The binder covers a largely helical patch on the bacterial sulfur relay protein DsrC, where nonpolar side chains and exposed backbone lie among positively charged residues. It is an 82-residue minibinder that meets this surface with its first and fourth helices. All structures and binding effects described here are computed, and none comes from an experiment.

Target sequence: MQIQSAIDLTTLDVDSEGYLTDATQWTPEIAREIARDAGIELTDKHVEVLQFLRERHFEGTPLTIRRVGKSGVVTIKEFYGLFPGGPLKVSSRIAGIPKPASCV

Starting binder sequence: GVEGDAVSFAEVAVTLYAGNPAIQRRARRVRRAAEAGDLRALIRLLREIMARMVLDTESKRQLYRYGQEVLQSVEEEYARQQ

In silico complex, binder last:
Amino acid sequence: MQIQSAIDLTTLDVDSEGYLTDATQWTPEIAREIARDAGIELTDKHVEVLQFLRERHFEGTPLTIRRVGKSGVVTIKEFYGLFPGGPLKVSSRIAGIPKPASCV
Amino acid sequence: GVEGDAVSFAEVAVTLYAGNPAIQRRARRVRRAAEAGDLRALIRLLREIMARMVLDTESKRQLYRYGQEVLQSVEEEYARQQ
């Protein structure tokens, strides 16, 4: 008998840095839990950015801060405000996509 | 355009380096150079800011990488105009 009102994170495959190993596992609920772990309460604007990142990822387009700034979704300044602590890394983890190649 | 990218970089640098007057002064000059379309000044200012950035947080390291891309794009545009 189970009483699980939130996602069951024990079934998620994450790497040693906390990135989902299978981007297709991602759901908005998973994103909220990862964001909460990073101290972020997701707003609609956050979700717009996450969708942009996921779309680029599935297209095979490399992710950079410059590309996010050209998206029309957010300015670079807004991106830094939405995802404190290194916005491209933090947003990619919450978006359930791999760590960006541009991040060491 | 490349001028707008330089301004975007400088705006974040103002935020992340609030305690660094040399970066603050140069970041303010970036907007003026961008408004003037002065690509040579932008190159100089971007290089000077980046040379002074202490990269002690991930946010600062990511800004630095963005700055490298912006600098390269301004340099390419400047060369194209010669």

From helix 1, binder Asp5, Ser8, Val12 and Leu16 span target Arg66, Lys70, Ile76, Lys77 and Tyr80. Helix 4 runs from target Gly86 and Lys89 past Tyr80 to Ile65 and Arg66. All changes are made in the binder, and each mutant is compared with the working design, the best so far, which is initially the starting sequence.

The mutant V12I+Y66W ranks far lower. In the working design, binder Val12 rests against target Ile76, Lys77 and Tyr80, and binder Tyr66 against target Ile65, Arg66 and Ile76. The mutant cannot be placed reliably on the target. Both replacements are larger, so crowding is plausible, though their effects cannot be separated.

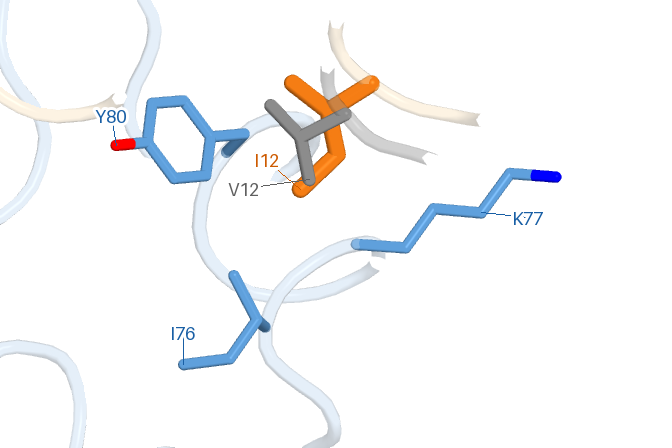
V12I beside target Ile76, Lys77 and Tyr80, with the old side chain gray, the new one orange and target residues blue. Here and below, any dashes link polar atoms that lie close in one sampled model; the text goes by what most predictions agree on, which may be fewer bonds.

With Q62I+R65Q, the modelled interface deteriorates sharply. Binder Gln62 normally sits among target Ile65, Gly86, Leu88 and Cys103, hydrogen bonding to the backbone of Gly86 and Leu88, while binder Arg65 bonds to the backbone of target Ser102. Isoleucine has no polar group to replace the glutamine amide, which may be why no dependable complex emerges.

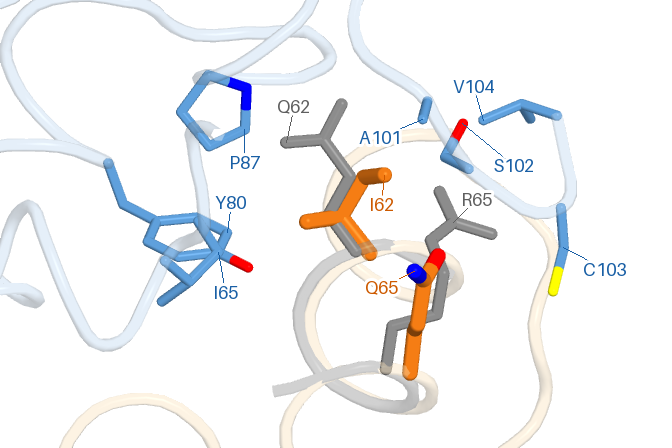
Q62I+R65Q with nearby target residues, including Ile65, Pro87, Ser102 and Cys103.

D5P+E58T underperforms in silico by a wide margin, and its binding position is uncertain. It removes the salt bridges from binder Asp5 to target Arg66 and Lys70, and from binder Glu58 to target Lys89. Losing acids opposite a basic surface is a likely cost, and proline may also disturb helix 1.

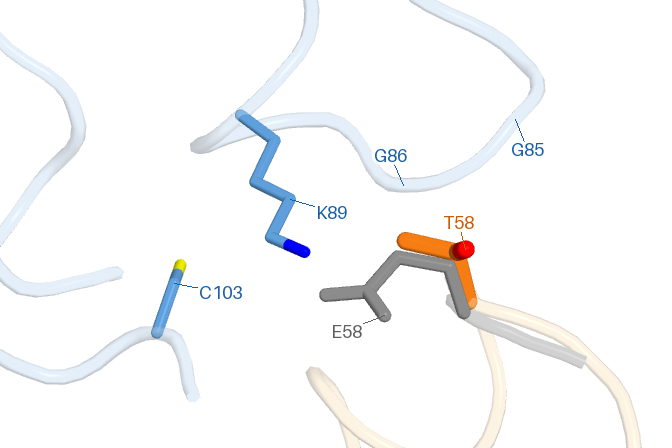
E58T, laid onto the earlier design's pose, near target Gly85, Gly86, Lys89 and Cys103.

S59M is predicted to bind far worse. Binder Ser59 lies against target Tyr80, hydrogen bonds to it through the main chain, and uses its hydroxyl to reach the backbone of target Gly86. The mutant has no well-defined placement, suggesting that this site cannot accept the longer methionine, the loss of the hydroxyl, or both.

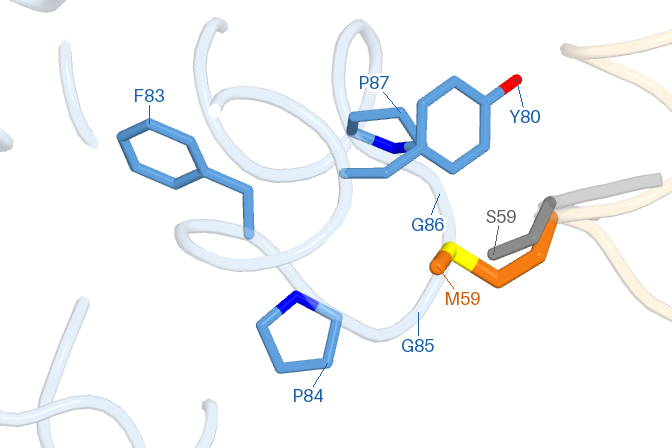
S59M among target Tyr80, Phe83, Pro84, Gly85, Gly86 and Pro87.

The modelled interaction gets much weaker with Q62M+R65F. Neither new side chain can reproduce the hydrogen bonds from binder Gln62 and Arg65 to the target backbone, and the predicted arrangement is unreliable. Methionine is close to glutamine in size, hinting that filling the space is insufficient, although the phenylalanine could also be responsible.

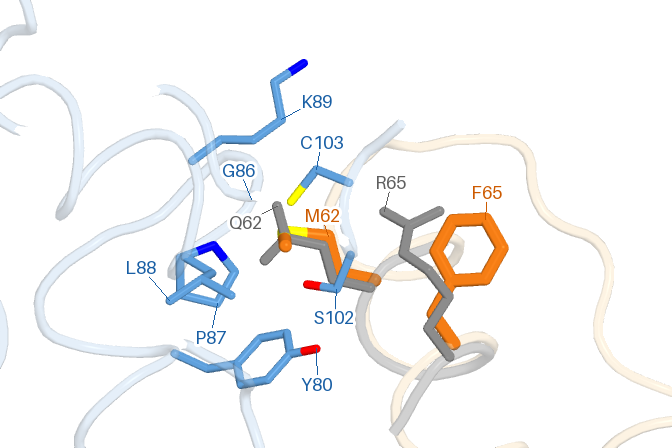
Q62M+R65F with target residues including Gly86, Leu88, Ser102 and Cys103.

E58N ranks far below the working design. Binder Glu58 lies along target Gly86 and Lys89 and forms a salt bridge with the lysine, whereas Asn58 only grazes target Gly85, Gly86 and Lys89. Asparagine is both shorter and neutral, so reach, charge or their combination appears to matter here.

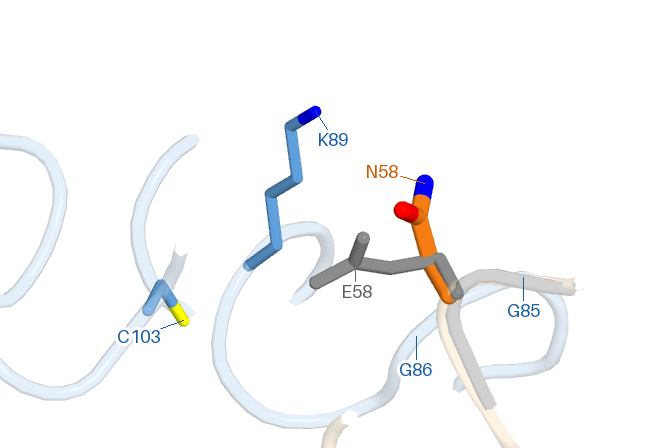
E58N beside target Gly85, Gly86, Lys89 and Cys103.

L16V+S73F ranks about the same and is not carried forward. Binder Val16 keeps the contact that leucine makes with target Tyr80, and binder Phe73 leans on target Arg66, which serine hardly reaches. Elsewhere, binder Ser8, Ser59 and Gln62 lose their packing against target Ile76, Tyr80 and Ile65, respectively. The gain and the losses may cancel.

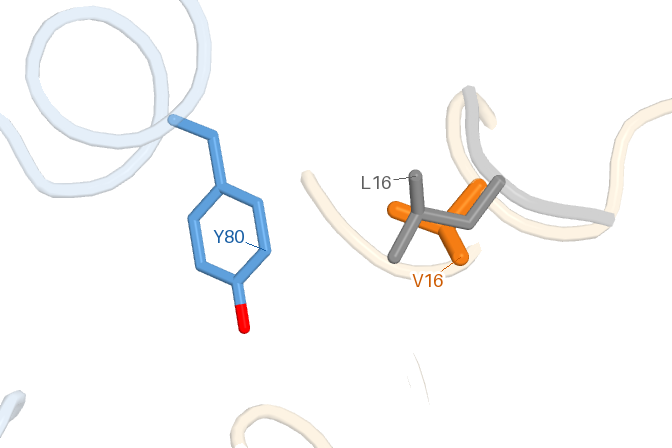
L16V next to target Tyr80.

For E69M+S73F, the modelled interface deteriorates greatly. Binder Glu69 ordinarily lies against target Arg66, with binder Ser73 at the margin, but the mutant yields no trustworthy complex. Since Phe73 is tolerated alongside L16V, suspicion falls on removing the acid beside the arginine, although E69M is not tested alone.

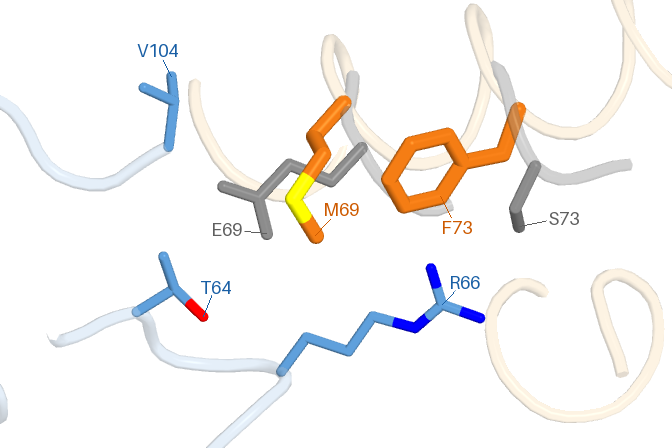
E69M+S73F near target Thr64, Arg66 and Val104.

D5E+E69D is predicted to bind far better and becomes the working design. Where binder Asp5 bridges to target Arg66 and Lys70, the longer Glu5 pairs with Arg66 alone and also lies against it. Binder Asp69 trades the packing of Glu69 for a main-chain hydrogen bond to that arginine, and binder Ser73 gains a hydrogen bond to it too. Charge is conserved, so the benefit probably reflects a better fit around target Arg66, with neither change separately creditable.

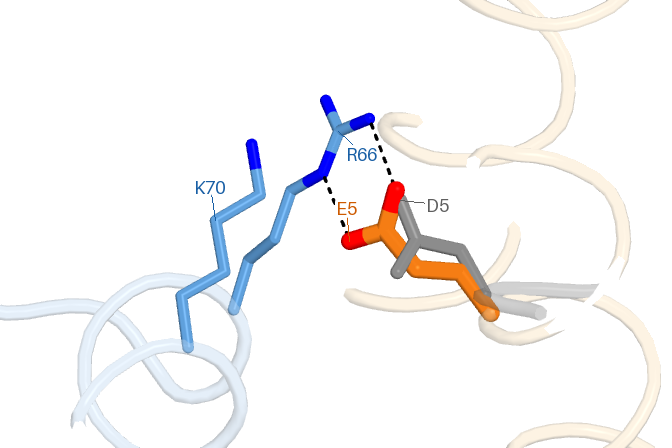
D5E beside target Arg66 and Lys70.

A10V+T15I outperforms the new working design in silico, and both changes are kept. Binder Ile15 reaches target Lys77, whereas threonine has no steady contact, and binder position 10 lacks one before and after. Binder Leu16 loses its contact with target Tyr80, and binder Asp69 its hydrogen bond to target Arg66. Isoleucine suits the nonpolar stem of a lysine, but an indirect effect of Val10 is also possible.

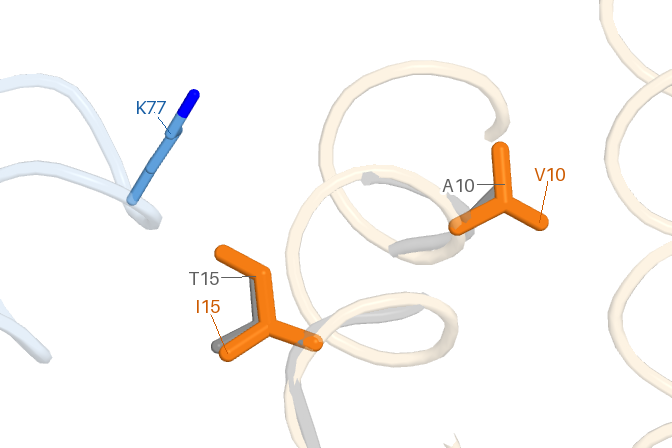
A10V+T15I with target Lys77.

G1S leaves the ranking essentially unchanged and is not adopted. The binder's first residue lies in a loop and makes no lasting target contact as either glycine or serine, consistent with its lack of effect.

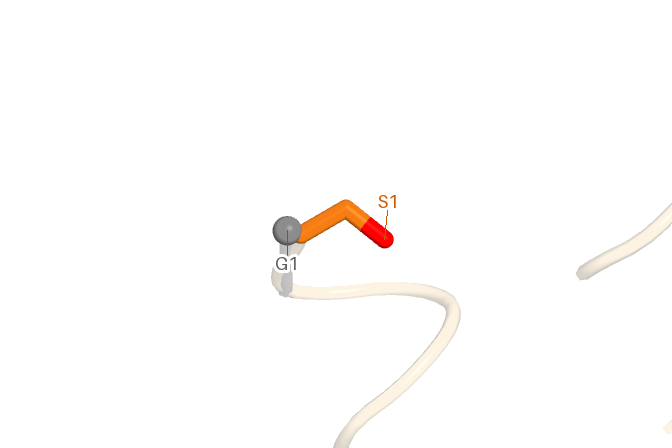
G1S, with no target residue close enough to be drawn.

Q62W+L63R makes the modelled interaction far weaker, leaving no credible binding arrangement. Tryptophan replaces the amide of binder Gln62 that bonds to target Gly86 and Leu88, and arginine replaces binder Leu63, which rests on target Tyr80 and bonds to it through the main chain. A bulky ring and an added positive charge both seem ill suited to this closely fitted region.

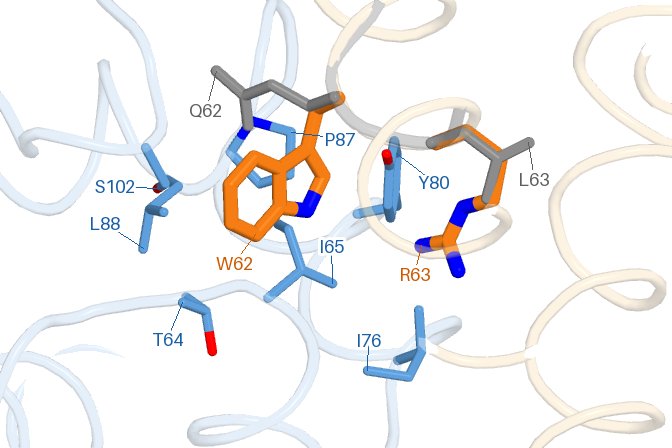
Q62W+L63R, laid onto the earlier design's pose, with target residues including Ile65, Ile76, Tyr80 and Leu88.

V12I+S59T ranks much lower. Binder Ile12 retains valine's contacts with target Ile76, Lys77 and Tyr80. Binder Thr59 still bonds to target Gly86, but presses against Tyr80 without serine's main-chain hydrogen bond to it. Binder Ile15 and Glu58 lose their packing against target Lys77 and Gly86, respectively, while binder Asp69 gains contact with target Arg66. One or both added methyl groups may unsettle a tight fit, in keeping with the earlier enlargements at these positions.

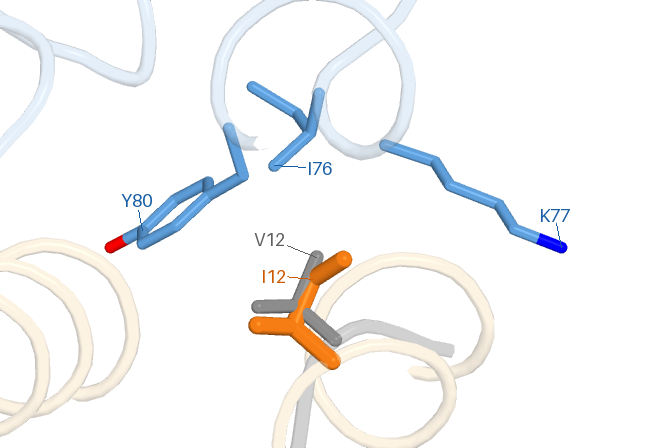
V12I against target Ile76, Lys77 and Tyr80.

S8M+E58W underperforms heavily in silico. Binder Ser8 normally touches target Ile76, and binder Glu58 contacts target Gly86 and pairs with Lys89. The mutant's position on the target is unresolved. Losing the glutamate could be enough, judging by E58N, but extra bulk at either site may contribute.

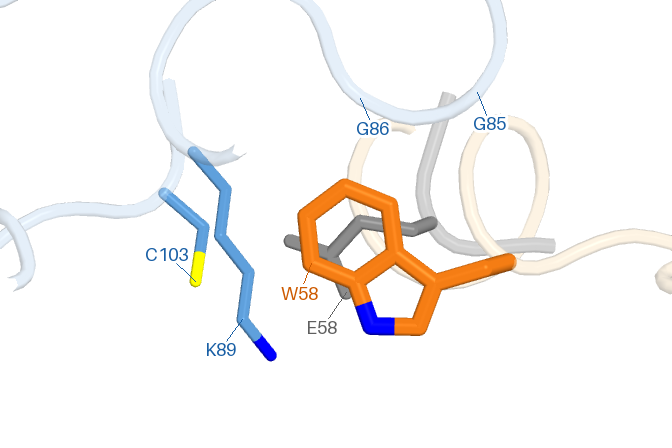
E58W near target Gly85, Gly86, Lys89 and Cys103.

With E58V+Q62S, predicted binding is far worse. Binder Val58 sits against target Gly85 and Gly86 but gives up Lys89. Binder Ser62 only brushes target Ile65, Tyr80, Gly86 and Pro87, and glutamine's hydrogen bonds to the target backbone disappear. Serine is polar but apparently too short to substitute, though the lost salt bridge may account for much of the decline.

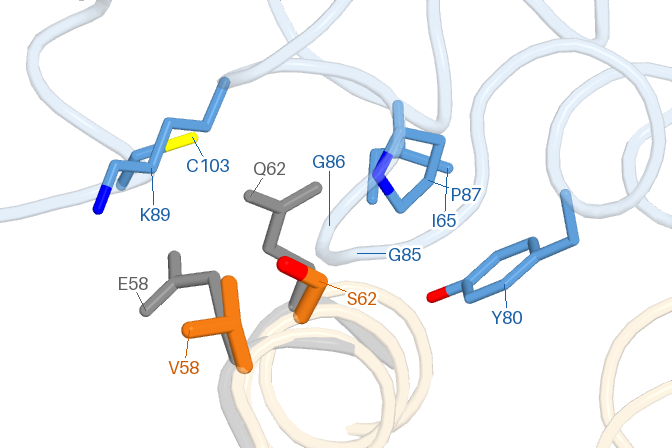
E58V+Q62S with target residues including Ile65, Tyr80, Gly85, Gly86 and Lys89.

I15E performs on a par with the working design in silico, so isoleucine stays. Binder Glu15 loses the contact with target Lys77 and forms no steady salt bridge, despite its complementary charge. That contact therefore seems dispensable, and it does not by itself explain the earlier gain from A10V+T15I.

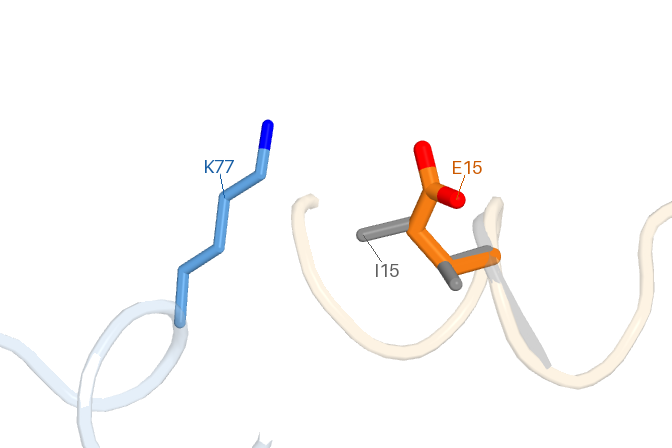
I15E beside target Lys77.

The modelled interface deteriorates severely with R65N+Y66W, and the binder shifts on the target. Binder Asn65 loses arginine's already marginal contact with target Ser102. Binder Trp66 keeps target Ile65 and Arg66 but exchanges Ile76 for Val104. Binder Glu5, Ile15 and Glu58 newly reach target Lys70, Tyr80 and Cys103, respectively, while binder Glu5, Ser8 and Val12 lose packing against target Arg66, Ile76 and Lys77. The larger ring plausibly drives the shift, although neither mutant containing Y66W isolates it.

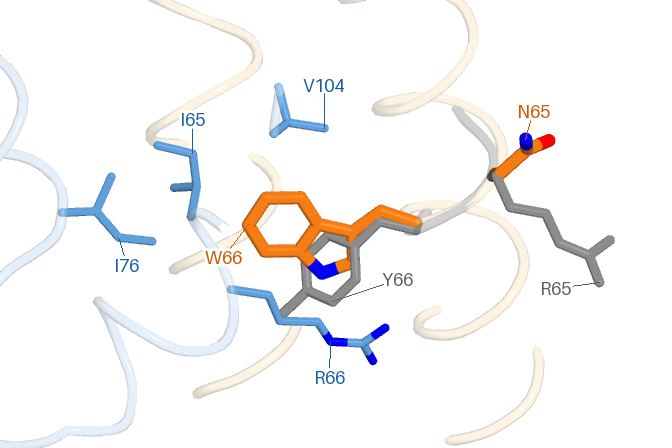
R65N+Y66W, with the old binder laid onto the new pose, near target Ile65, Arg66, Ile76 and Val104.

S73A improves the modelled interface and is carried forward. Binder Ser73 hydrogen bonds to target Arg66, whereas Ala73 scarcely reaches it, and binder Asp69 now settles against the arginine. That hydrogen bond is apparently expendable. Alanine's greater preference for helices, or the adjusted packing around target Arg66, may explain the gain.

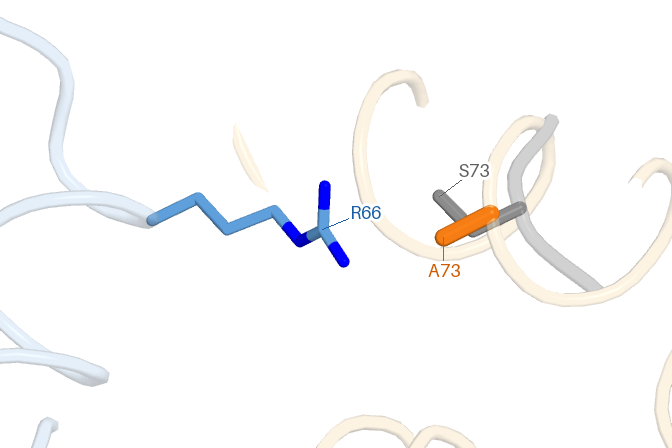
S73A next to target Arg66.

The best design overall carries D5E+A10V+T15I+E69D+S73A. It ranks far higher than the starting design, and its interface is predicted with confidence.

Final binder sequence: GVEGEAVSFVEVAVILYAGNPAIQRRARRVRRAAEAGDLRALIRLLREIMARMVLDTESKRQLYRYGQDVLQAVEEEYARQQ

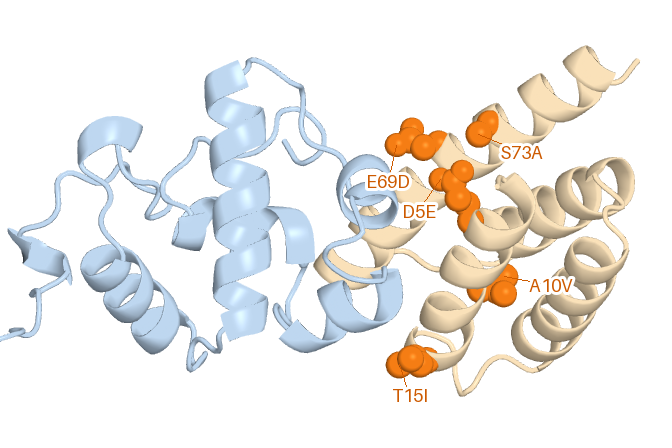
The whole final complex, with the target pale blue, the binder pale orange and side chains that differ from the start as orange spheres.

Against this target, the predictions favor a precisely sized polar cluster on binder helix 4. Position 58 prefers a long, acidic glutamate beside target Gly86 and Lys89, although the final model retains its packing without the salt bridge. Position 59 prefers a small serine that bonds to the backbone of target Gly86. Position 62 appears to need glutamine, whose amide reaches the backbone of target Gly86 and Leu88, though that evidence comes only from paired changes. Alongside this cluster, binder Ser8, Val12, Leu63 and Tyr66 cover the surface formed by target Ile65, Ile76, Lys77 and Tyr80, with a small residue at 8, moderate aliphatic residues at 12 and 63, and tyrosine at 66.

Around target Arg66, the favored binder combination is glutamate at 5, aspartate at 69 and alanine at 73. Binder Val10 and Ile15 help as a pair, while positions 1, 15 and 16 tolerate the alternatives tried against glycine, isoleucine and leucine. The predictions argue against removing the acids that face the target's basic residues, giving up the hydrogen bonds to its backbone around Gly86, and adding bulk at binder positions 12, 59, 62 and 66.